Biochemist: The target is the Sel1 repeat family protein from Pseudomonadota, and the starting binder is a nanobody.
Target sequence: MRLNAMRKKIPVTVDSANMKRTLIPAILVFLTALNLHAGTPEGLAAAERGDYKTAFSEFLEAAKHGDAEAAKNIGWMYQHGRGVKSNFSEAMKWYRIAAEAGNPIAQNNLGHMLKAGYGGTRNPTEAMKWFEKSVAQNYPEAKANIGLMFCNGEGVERNFETCAKWLRKAADDGVAQAQFSLAVLYIGGAGVAKNESEAKKWAEKAAAQGHAEARTWLRIMSDTKSRGQNP
Starting nanobody sequence: EVQLQASGGGLVQAGGSLRLSCAASRSSSSIYWTGWYRQAPGKQRELVASIFINGSTNYPDSVKGRFAISRDNAENTVYLQMNSLKPEDTAVYYCNTLFSGFRFFWGQGTQVTVSS

A model of the two together, with the target as the first chain:
């Protein structure tokens, strides 16, 4: 899988343009009084050109010197088999190193792995604790994940009202998955009063961000109405 | 990987009944929405019933009163009861399901043939 998953789909705010802007100026400014670890900028550059073996080596070197971003990237590479053979146990180990160092993306990703049982025994109670730490750092995707745990009854008793409240917070922050999930709750009246107009608005916001399931769902709902009548 | 299997099809005389089921392989996932579709040879796939997790159902006029969608409280199986079947109901029937990860999955189809 591509670096795009590291930037976009694993609640990572870093993209190619932002990585270049964020890292290159910082390196130039701090070369003589470095708190930057030498491997992380080189690792990102290698990953952008598709040289995942070099990227892995550079991130590994930086992580050995305490770079939490590099540790998070190593975890992602083990999870997805990029530059290294996939290994969920190693992925969880590296995410935990980064999460304990305060990386909010790693805290969120560790929560996902614990909830699903990737790389170890499923532990939704611990997953919730890591999502909460990520939320405390204002990471919007973690709000959505807490909501979904309540919608699904994962490690907590299922509660659609609590789910909707968390999803609304994440949806207001622009989290496309939360916007789509909230739309689904409105169509069914789960945790919120049934409201097709609200459902359509939220699904359209998610679809405008490229959310594939929201586009599919909007097509399904349109086909249902067009078969019998206009609303 | 989630797999959906629509089953319960077969050959039936006009006026008869069949019950289709849509079963998921993943036991821990909630089913938020299921739509039953059918596709006759040379025609587009059409929605004939849907059910949401709270029990809400929807039907097009062509099957309303004859088809009833329902769900197992364990939330792993959705059923389509088809009554008063007509030759024009002959089609391959599919289920499309939205799970708790909010992803859609299509099931493999089951053939329903209604003879006059």
């Amino acid at each position: 899988m591509r670096l795009n998953a590291m930037r976009k789909k694993i609640p990572v705010t870093v993209d190619s343009a932002n990585m270049k802007r964020t890292l290159i100026p910082a390196i130039l400014v701090f070369l003589t009084a470095l708190n930057l670890h030498a491997g992380t900028p080189e690792g990102l550059a290698a990953a952008e050109r598709g040289d995942y073996k070099t990227a892995f080596s550079e991130f590994l070197e930086a992580a050995k010197h305490g770079d939490a971003e590099a540790a998070k990237n190593i975890g992602w590479m083990y999870q997805h088999g990029r530059g290294v053979k996939s290994n969920f146990s190693e992925a969880m180990k590296w995410y935990r190193i980064a999460a304990e160092a305060g990386n909010p993306i790693a805290q969120n990703n560790l929560g996902h792995m614990l909830k699903a049982g990737y790389g170890g025994t499923r532990n939704p109670t611990e997953a919730m604790k890591w999502f909460e730490k990520s939320v405390a750092q204002n990471y919007p995707e973690a709000k959505a994940n807490i909501g979904l745990m309540f919608c699904n009854g994962e490690g907590v008793e299922r509660n659609f009202e609590t789910c909707a409240k968390w999803l609304r917070k994440a949806a207001d922050d622009g989290v496309a998955q939360a916007q789509f999930s909230l739309a689904v709750l409105y169509i069914g009246g789960a945790g919120v009063a049934k409201n097709e107009s609200e459902a359509k608005k939220w699904a359209e916001k998610a679809a405008a961000q490229g959310h594939a399931e929201a586009r599919t769902w909007l097509r399904i709902m349109s086909d249902t109405k067009s078969r019998g009548q206009n609303p | 990987e989630v797999q959906l299997q629509a089953s319960g099809g077969g050959l039936v005389q006009a006026g008869g009944s069949l019950r289709l089921s849509c079963a998921a392989s993943r036991s821990s996932s909630s089913i938020y929405w299921t739509g039953w579709y059918r596709q006759a040879p040379g025609k587009q796939r059409e929605l004939v019933a849907s059910i949401f997790i709270n029990g809400s159902t929807n039907y097009p006029d062509s099957v309303k009163g004859r088809f009833a969608i329902s769900r197992d409280n364990a939330e792993n199986t959705v059923y389509l009861q088809m009554n008063s079947l007509k030759p024009e109901d002959t089609a391959v029937y599919y289920c499309n399901t939205l799970f708790s990860g909010f992803r859609f999955f299509w099931g493999q189809g089951t053939q329903v043939t209604v003879s006059s």
The structures and the verdicts on binding are all computed estimates of interface quality, and no experiment stands behind them. The starting design is the first incumbent. What does Y32I, in CDR1, do to it?

Structural biologist: Y32I scores below the incumbent, so the starting design stays. The binder's Tyr32 hydrogen-bonds to the target's Asn152 and to the backbone of Cys151, and packs against the target's Phe160 and Val184. With isoleucine, the prediction settles on no trustworthy pose, so no new contacts can be read. Perhaps isoleucine, smaller and without a ring, fills the tyrosine's place poorly in this particular design.

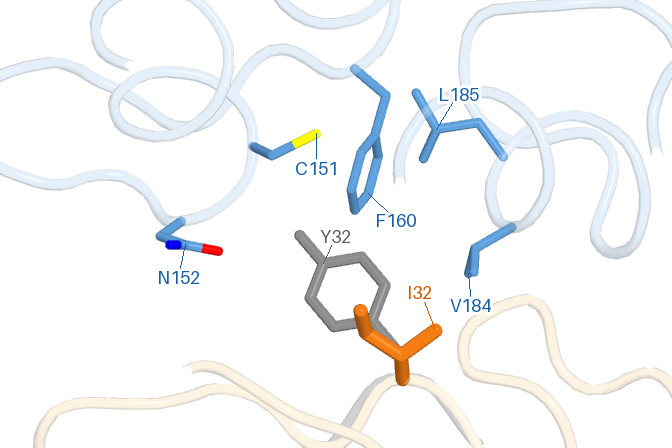
Close-up of Y32I laid onto the earlier design's pose, with the old side chain gray, the new one orange, and the target's Cys151, Asn152, Phe160, Val184 and Leu185 blue. These views use one predicted model apiece and draw its polar contacts as dashes; only those that persist from model to model count as bonds in the text.

Biochemist: What about Y32F, at the same binder position?

Structural biologist: Predicted binding is unchanged, and the incumbent is kept. The binder's Phe32 gives up both hydrogen bonds, and its contact with the target's Val184 goes too. It still packs against the target's Phe160 and now also against Cys151. The tyrosine's hydroxyl therefore seems to add little here, presumably because the aromatic ring does most of the work.

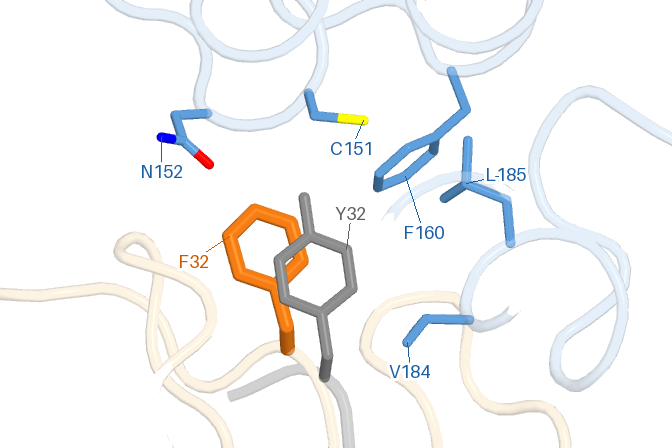
Close-up of Y32F with the target's Cys151, Asn152, Phe160, Val184 and Leu185.

Biochemist: Moving to CDR3, how does F102L fare?

Structural biologist: It is expected to hurt, so the incumbent still stands. The binder's Phe102 packs against the target's Leu148, Phe180, Ser181 and Val184, a mostly hydrophobic patch on its helices. The leucine variant has no reliable pose to compare. Leucine is also hydrophobic, so the likelier problem is its smaller size and missing ring.

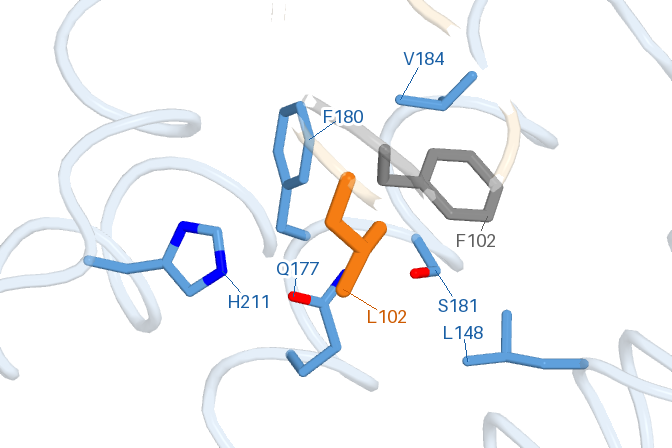
Close-up of F102L laid onto the earlier design's pose, with the target's Leu148, Gln177, Phe180, Ser181, Val184 and His211.

Biochemist: Back in CDR1, what does Y32N do?

Structural biologist: Predicted binding is reduced, and the incumbent does not change. The contacts at stake are the ones Tyr32 makes with the target's Cys151, Asn152, Phe160 and Val184. Asparagine leaves the model without a dependable pose. It can hydrogen-bond, but it is small and polar, which probably suits the target's Phe160 and Val184 badly.

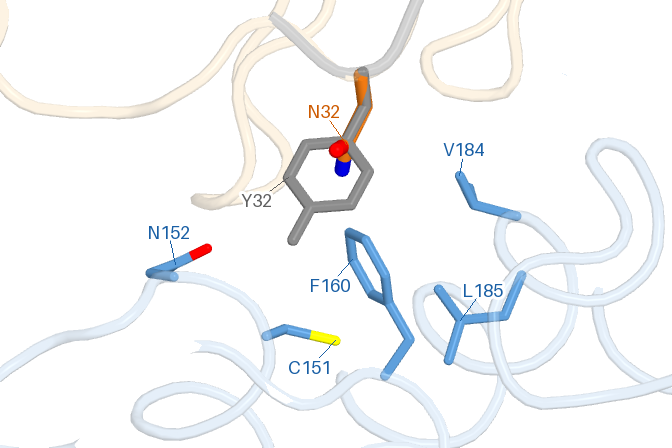
Close-up of Y32N laid onto the earlier design's pose, with the target's Cys151, Asn152, Phe160, Val184 and Leu185.

Biochemist: The next variant makes three changes together, W33M/G101N/F104W, one in CDR1 and two in CDR3. Where does it land?

Structural biologist: It scores about level with the incumbent, which is retained. The binder's Trp33 packs on the target's Ile220 and Met221, whereas Met33 only grazes Ile187. Gly101 had a slight contact with the target's Gln177, and Asn101 has none that lasts. At position 104, phenylalanine packs on the target's Glu213, Thr216, Trp217 and Ile220, and its backbone hydrogen-bonds to Glu213. Tryptophan keeps Glu213 and Trp217, adds Phe180, and hydrogen-bonds through its side chain to Glu213's backbone. One aromatic replacing another may offset losses elsewhere, but the three effects can't be separated.

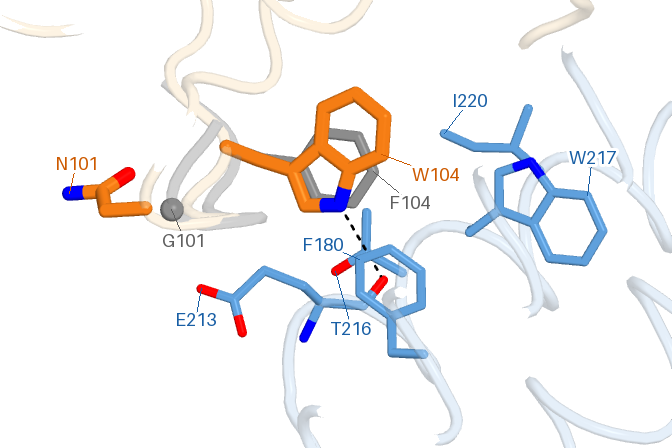
Close-up of F104W and G101N with the target's Phe180, Glu213, Thr216, Trp217 and Ile220.

Biochemist: In CDR2, what happens with F52T?

Structural biologist: This variant scores above the incumbent and replaces it, so Thr52 is carried forward. The binder's Phe52 packs on the target's Val184, Ile187 and Gly188; Thr52 keeps the last two and drops Val184. Nearby, the binder's Asn54 now hydrogen-bonds to the backbone of the target's Gly189. A smaller, more polar side chain may simply suit this glycine-containing edge better than a bulky ring.

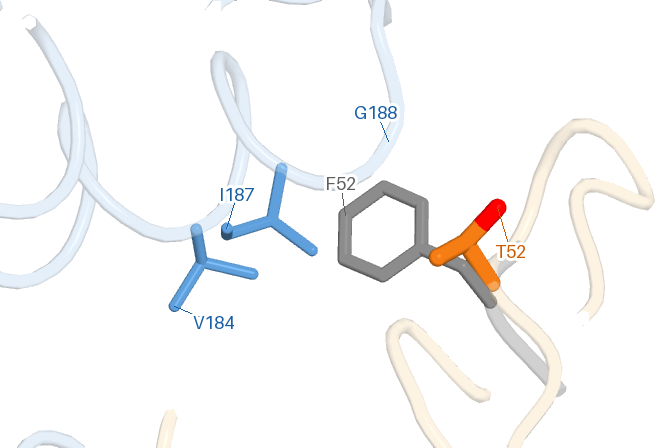
Close-up of F52T with the target's Val184, Ile187 and Gly188.

Biochemist: With Thr52 in place, consider N54S/F102Y/R103D, one change in CDR2 and two in CDR3.

Structural biologist: Predicted binding is reduced by a wide margin, and the Thr52 design remains the incumbent. Before the changes, the binder's Asn54 hydrogen-bonds to the backbone of the target's Gly189 and packs on Ala190. Phe102 sits against the target's Leu148, Phe180, Ser181 and Val184, while Arg103 makes only slight contact with Glu213. Afterward, none of the three has a pose worth reading. Asp103 would put a negative charge near the target's negative Glu213, a plausible contributor, but the blame can't be divided among the changes.

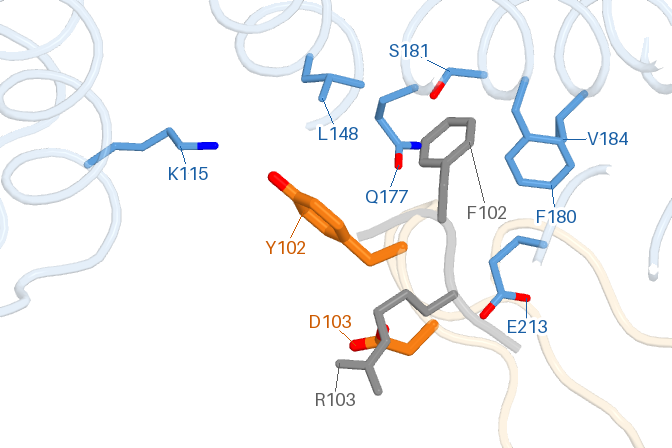
Close-up of F102Y and R103D laid onto the earlier design's pose, with the target's Lys115, Leu148, Gln177, Phe180, Ser181, Val184 and Glu213.

Biochemist: And L98T, in CDR3?

Structural biologist: It is expected to hurt badly, so the incumbent holds. The binder's Leu98 packs on the target's Phe180 and Val184, and the threonine variant yields no pose that can be relied on. Threonine is smaller and more polar, a likely mismatch for two hydrophobic neighbors.

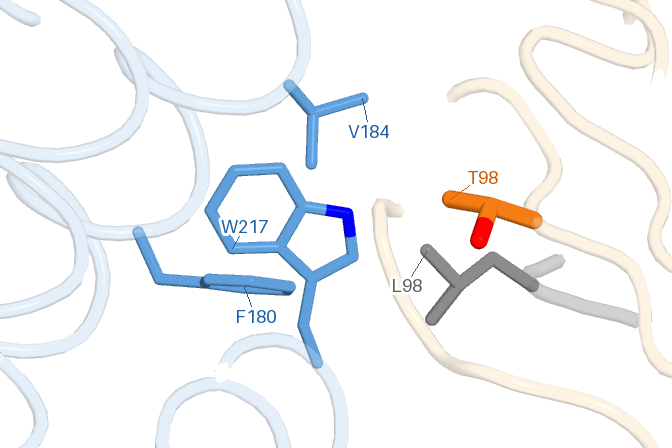
Close-up of L98T with the target's Phe180, Val184 and Trp217.

Biochemist: Y32I comes up again, this time on the design carrying Thr52. Does the background matter?

Structural biologist: It appears to: here Y32I scores above the incumbent and becomes the new one, carrying Ile32 and Thr52. The tyrosine's hydrogen bonds to the target's Asn152 and Cys151 backbone are lost. In exchange, Ile32 packs on the target's Phe160, Val184 and Ala190, and the whole pose shifts. The binder's Trp33 trades the target's Ile220 for Ile187, Thr52 reaches Lys194, and Ile53 reaches Ala190. Framework Leu47 loses Thr224, and Asn54 loses its packing on Ala190. A hydrophobic side chain suits Ile32's new neighbors, but the contacts don't settle why the same change fails beside Phe52.

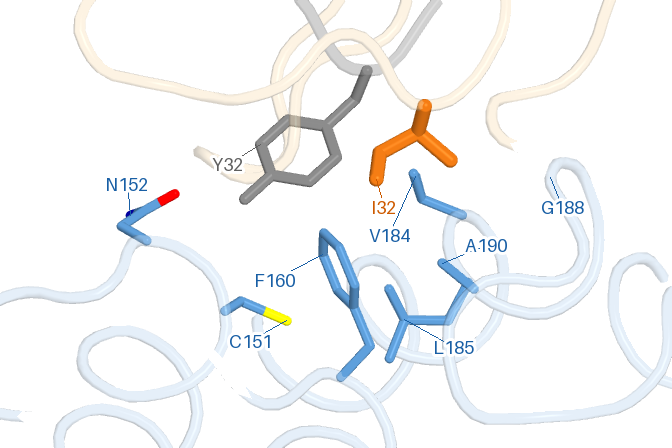
Close-up of Y32I with the target's Cys151, Asn152, Phe160, Val184, Leu185, Gly188 and Ala190.

Biochemist: Next is S29Y/S56D/L98M, with one change in each CDR.

Structural biologist: Predicted binding is improved, and all three changes are carried forward. The binder's Ser29 hardly meets the target's Asn152, whereas Tyr29 packs on it. Ser56 has a marginal contact with the target's Lys194, and Asp56 has no steady one. Met98 keeps Leu98's packing on the target's Val184 and Ile187 and adds Trp217. Framework Gln44 also gains a hydrogen bond to the backbone of the target's Asp223, plus packing on Asp223 and Lys225. The larger side chains at 29 and 98 may help by covering more of the target, though no variant tests any of the three alone.

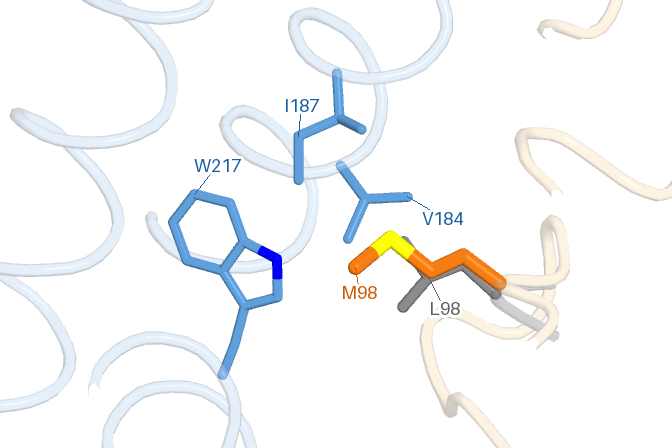
Close-up of L98M with the target's Val184, Ile187 and Trp217.

Biochemist: On that design, what does I32L/S100E/G101E do, across CDR1 and CDR3?

Structural biologist: It scores far below the incumbent, which stays in place. The binder's Ile32 packs on the target's Phe160, Val184 and Ala190. Ser100 hydrogen-bonds to the target's Asn152 through both backbone and side chain and packs on Phe160, while Gly101 lightly touches Asn152. The variant offers no believable pose at any of the three. Two added negative charges beside hydrophobic Phe160 could be costly, but the leucine's share is unknown.

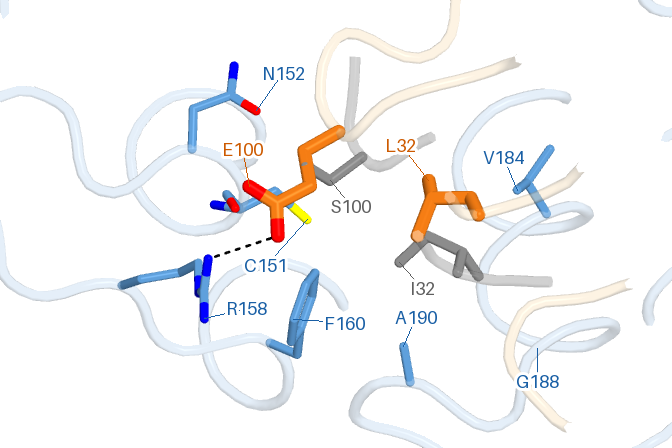
Close-up of S100E and I32L with the target's Cys151, Asn152, Arg158, Phe160, Val184, Gly188 and Ala190.

Biochemist: How about Y59S, toward the end of CDR2?

Structural biologist: Predicted binding is unchanged, and the incumbent keeps Tyr59. Both the binder's Tyr59 and its serine replacement make only a faint contact with the target's Gln229. Losing a large aromatic side chain probably costs little where it was doing so little.

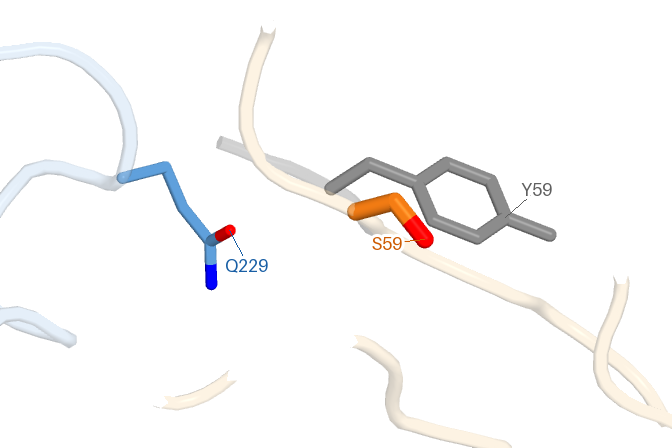
Close-up of Y59S with the target's Gln229.

Biochemist: And N54L, also in CDR2?

Structural biologist: It is expected to hurt severely, and the incumbent is untouched. The binder's Asn54 hydrogen-bonds through its side chain to the backbone of the target's Gly189. The leucine variant gives no pose to trust. Leucine's side chain cannot hydrogen-bond at all, which is the simplest explanation.

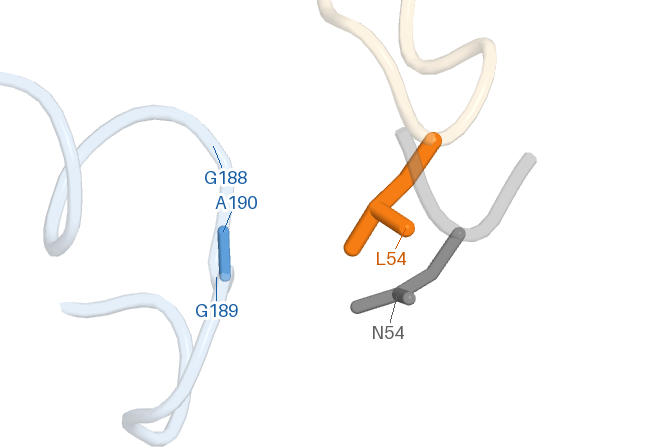
Close-up of N54L with the target's Gly188, Gly189 and Ala190.

Biochemist: Then F104R, in CDR3, facing the target's Glu213?

Structural biologist: The variant scores far below the incumbent, which again holds. The binder's Phe104 packs on the target's Phe180, Glu213, Thr216, Trp217 and Ile220. Arg104 forms a salt bridge with Glu213 but loses the rest. The pose shifts as well: the binder's Trp33 swaps the target's Ile187 for Pro231, and framework Tyr37 loses Ile220 and Thr224. Gln44 picks up a hydrogen bond to the target's Arg227, and Met98 now packs on Phe180. One salt bridge apparently doesn't repay the lost hydrophobic packing.

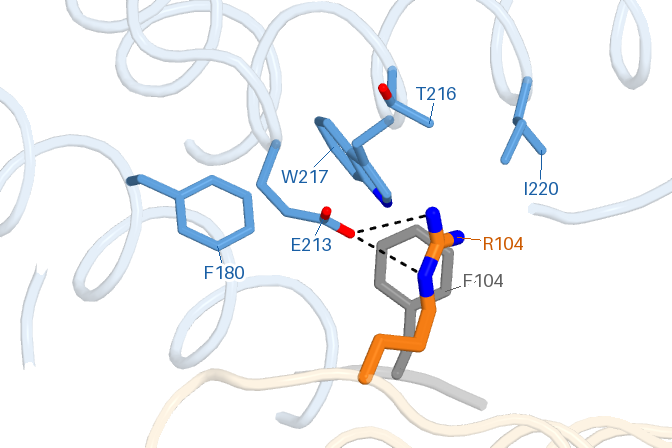
Close-up of F104R with the target's Phe180, Glu213, Thr216, Trp217 and Ile220.

Biochemist: Which design finishes as the best, and what does it teach about this target?

Structural biologist: The best is the incumbent carrying S29Y, Y32I, F52T, S56D and L98M. It scores far above the starting design, and its predicted interface is a confident one.
Final nanobody sequence: EVQLQASGGGLVQAGGSLRLSCAASRSSYSIIWTGWYRQAPGKQRELVASITINGDTNYPDSVKGRFAISRDNAENTVYLQMNSLKPEDTAVYYCNTMFSGFRFFWGQGTQVTVSS

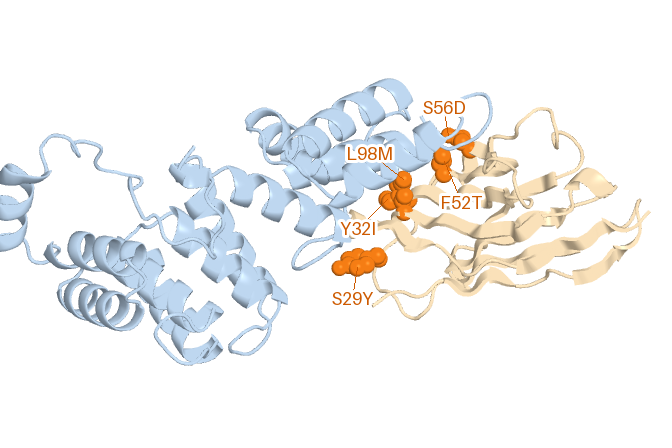
The whole final complex, with the target pale blue, the binder pale orange, and the side chains that differ from the start shown as orange spheres.

Biochemist: So what does this target want from a binder?

Structural biologist: The predictions favor a hydrophobic core from CDR3, set against the target's helices. Position 102 favors phenylalanine: leucine scores lower, and tyrosine appears only in a failed triple change. Position 104 favors an aromatic, since arginine fails badly while tryptophan is tolerated alongside two other changes. Position 98 wants a hydrophobic side chain; threonine fails, and methionine looks suitable, though it was never tested alone.

Around that core, position 32 depends on its surroundings. Tyrosine and phenylalanine score alike beside Phe52, and isoleucine is better than tyrosine once Thr52 is present. Asparagine scores lower, at least beside Phe52. Position 52 favors small threonine over phenylalanine near the target's Gly188, and position 54 favors asparagine, which can reach the backbone of Gly189. Ser100 is worth keeping for its hydrogen bonds to the target's Asn152, and Arg103 for its salt bridge with Glu213 in the final design, though the evidence against acids at both positions comes only from combined changes. Position 59 looks free to vary.

What the predictions disfavor is polar or charged side chains where the target offers Phe160, Phe180, Val184 and Trp217, even when, as with Arg104, a new salt bridge comes in return.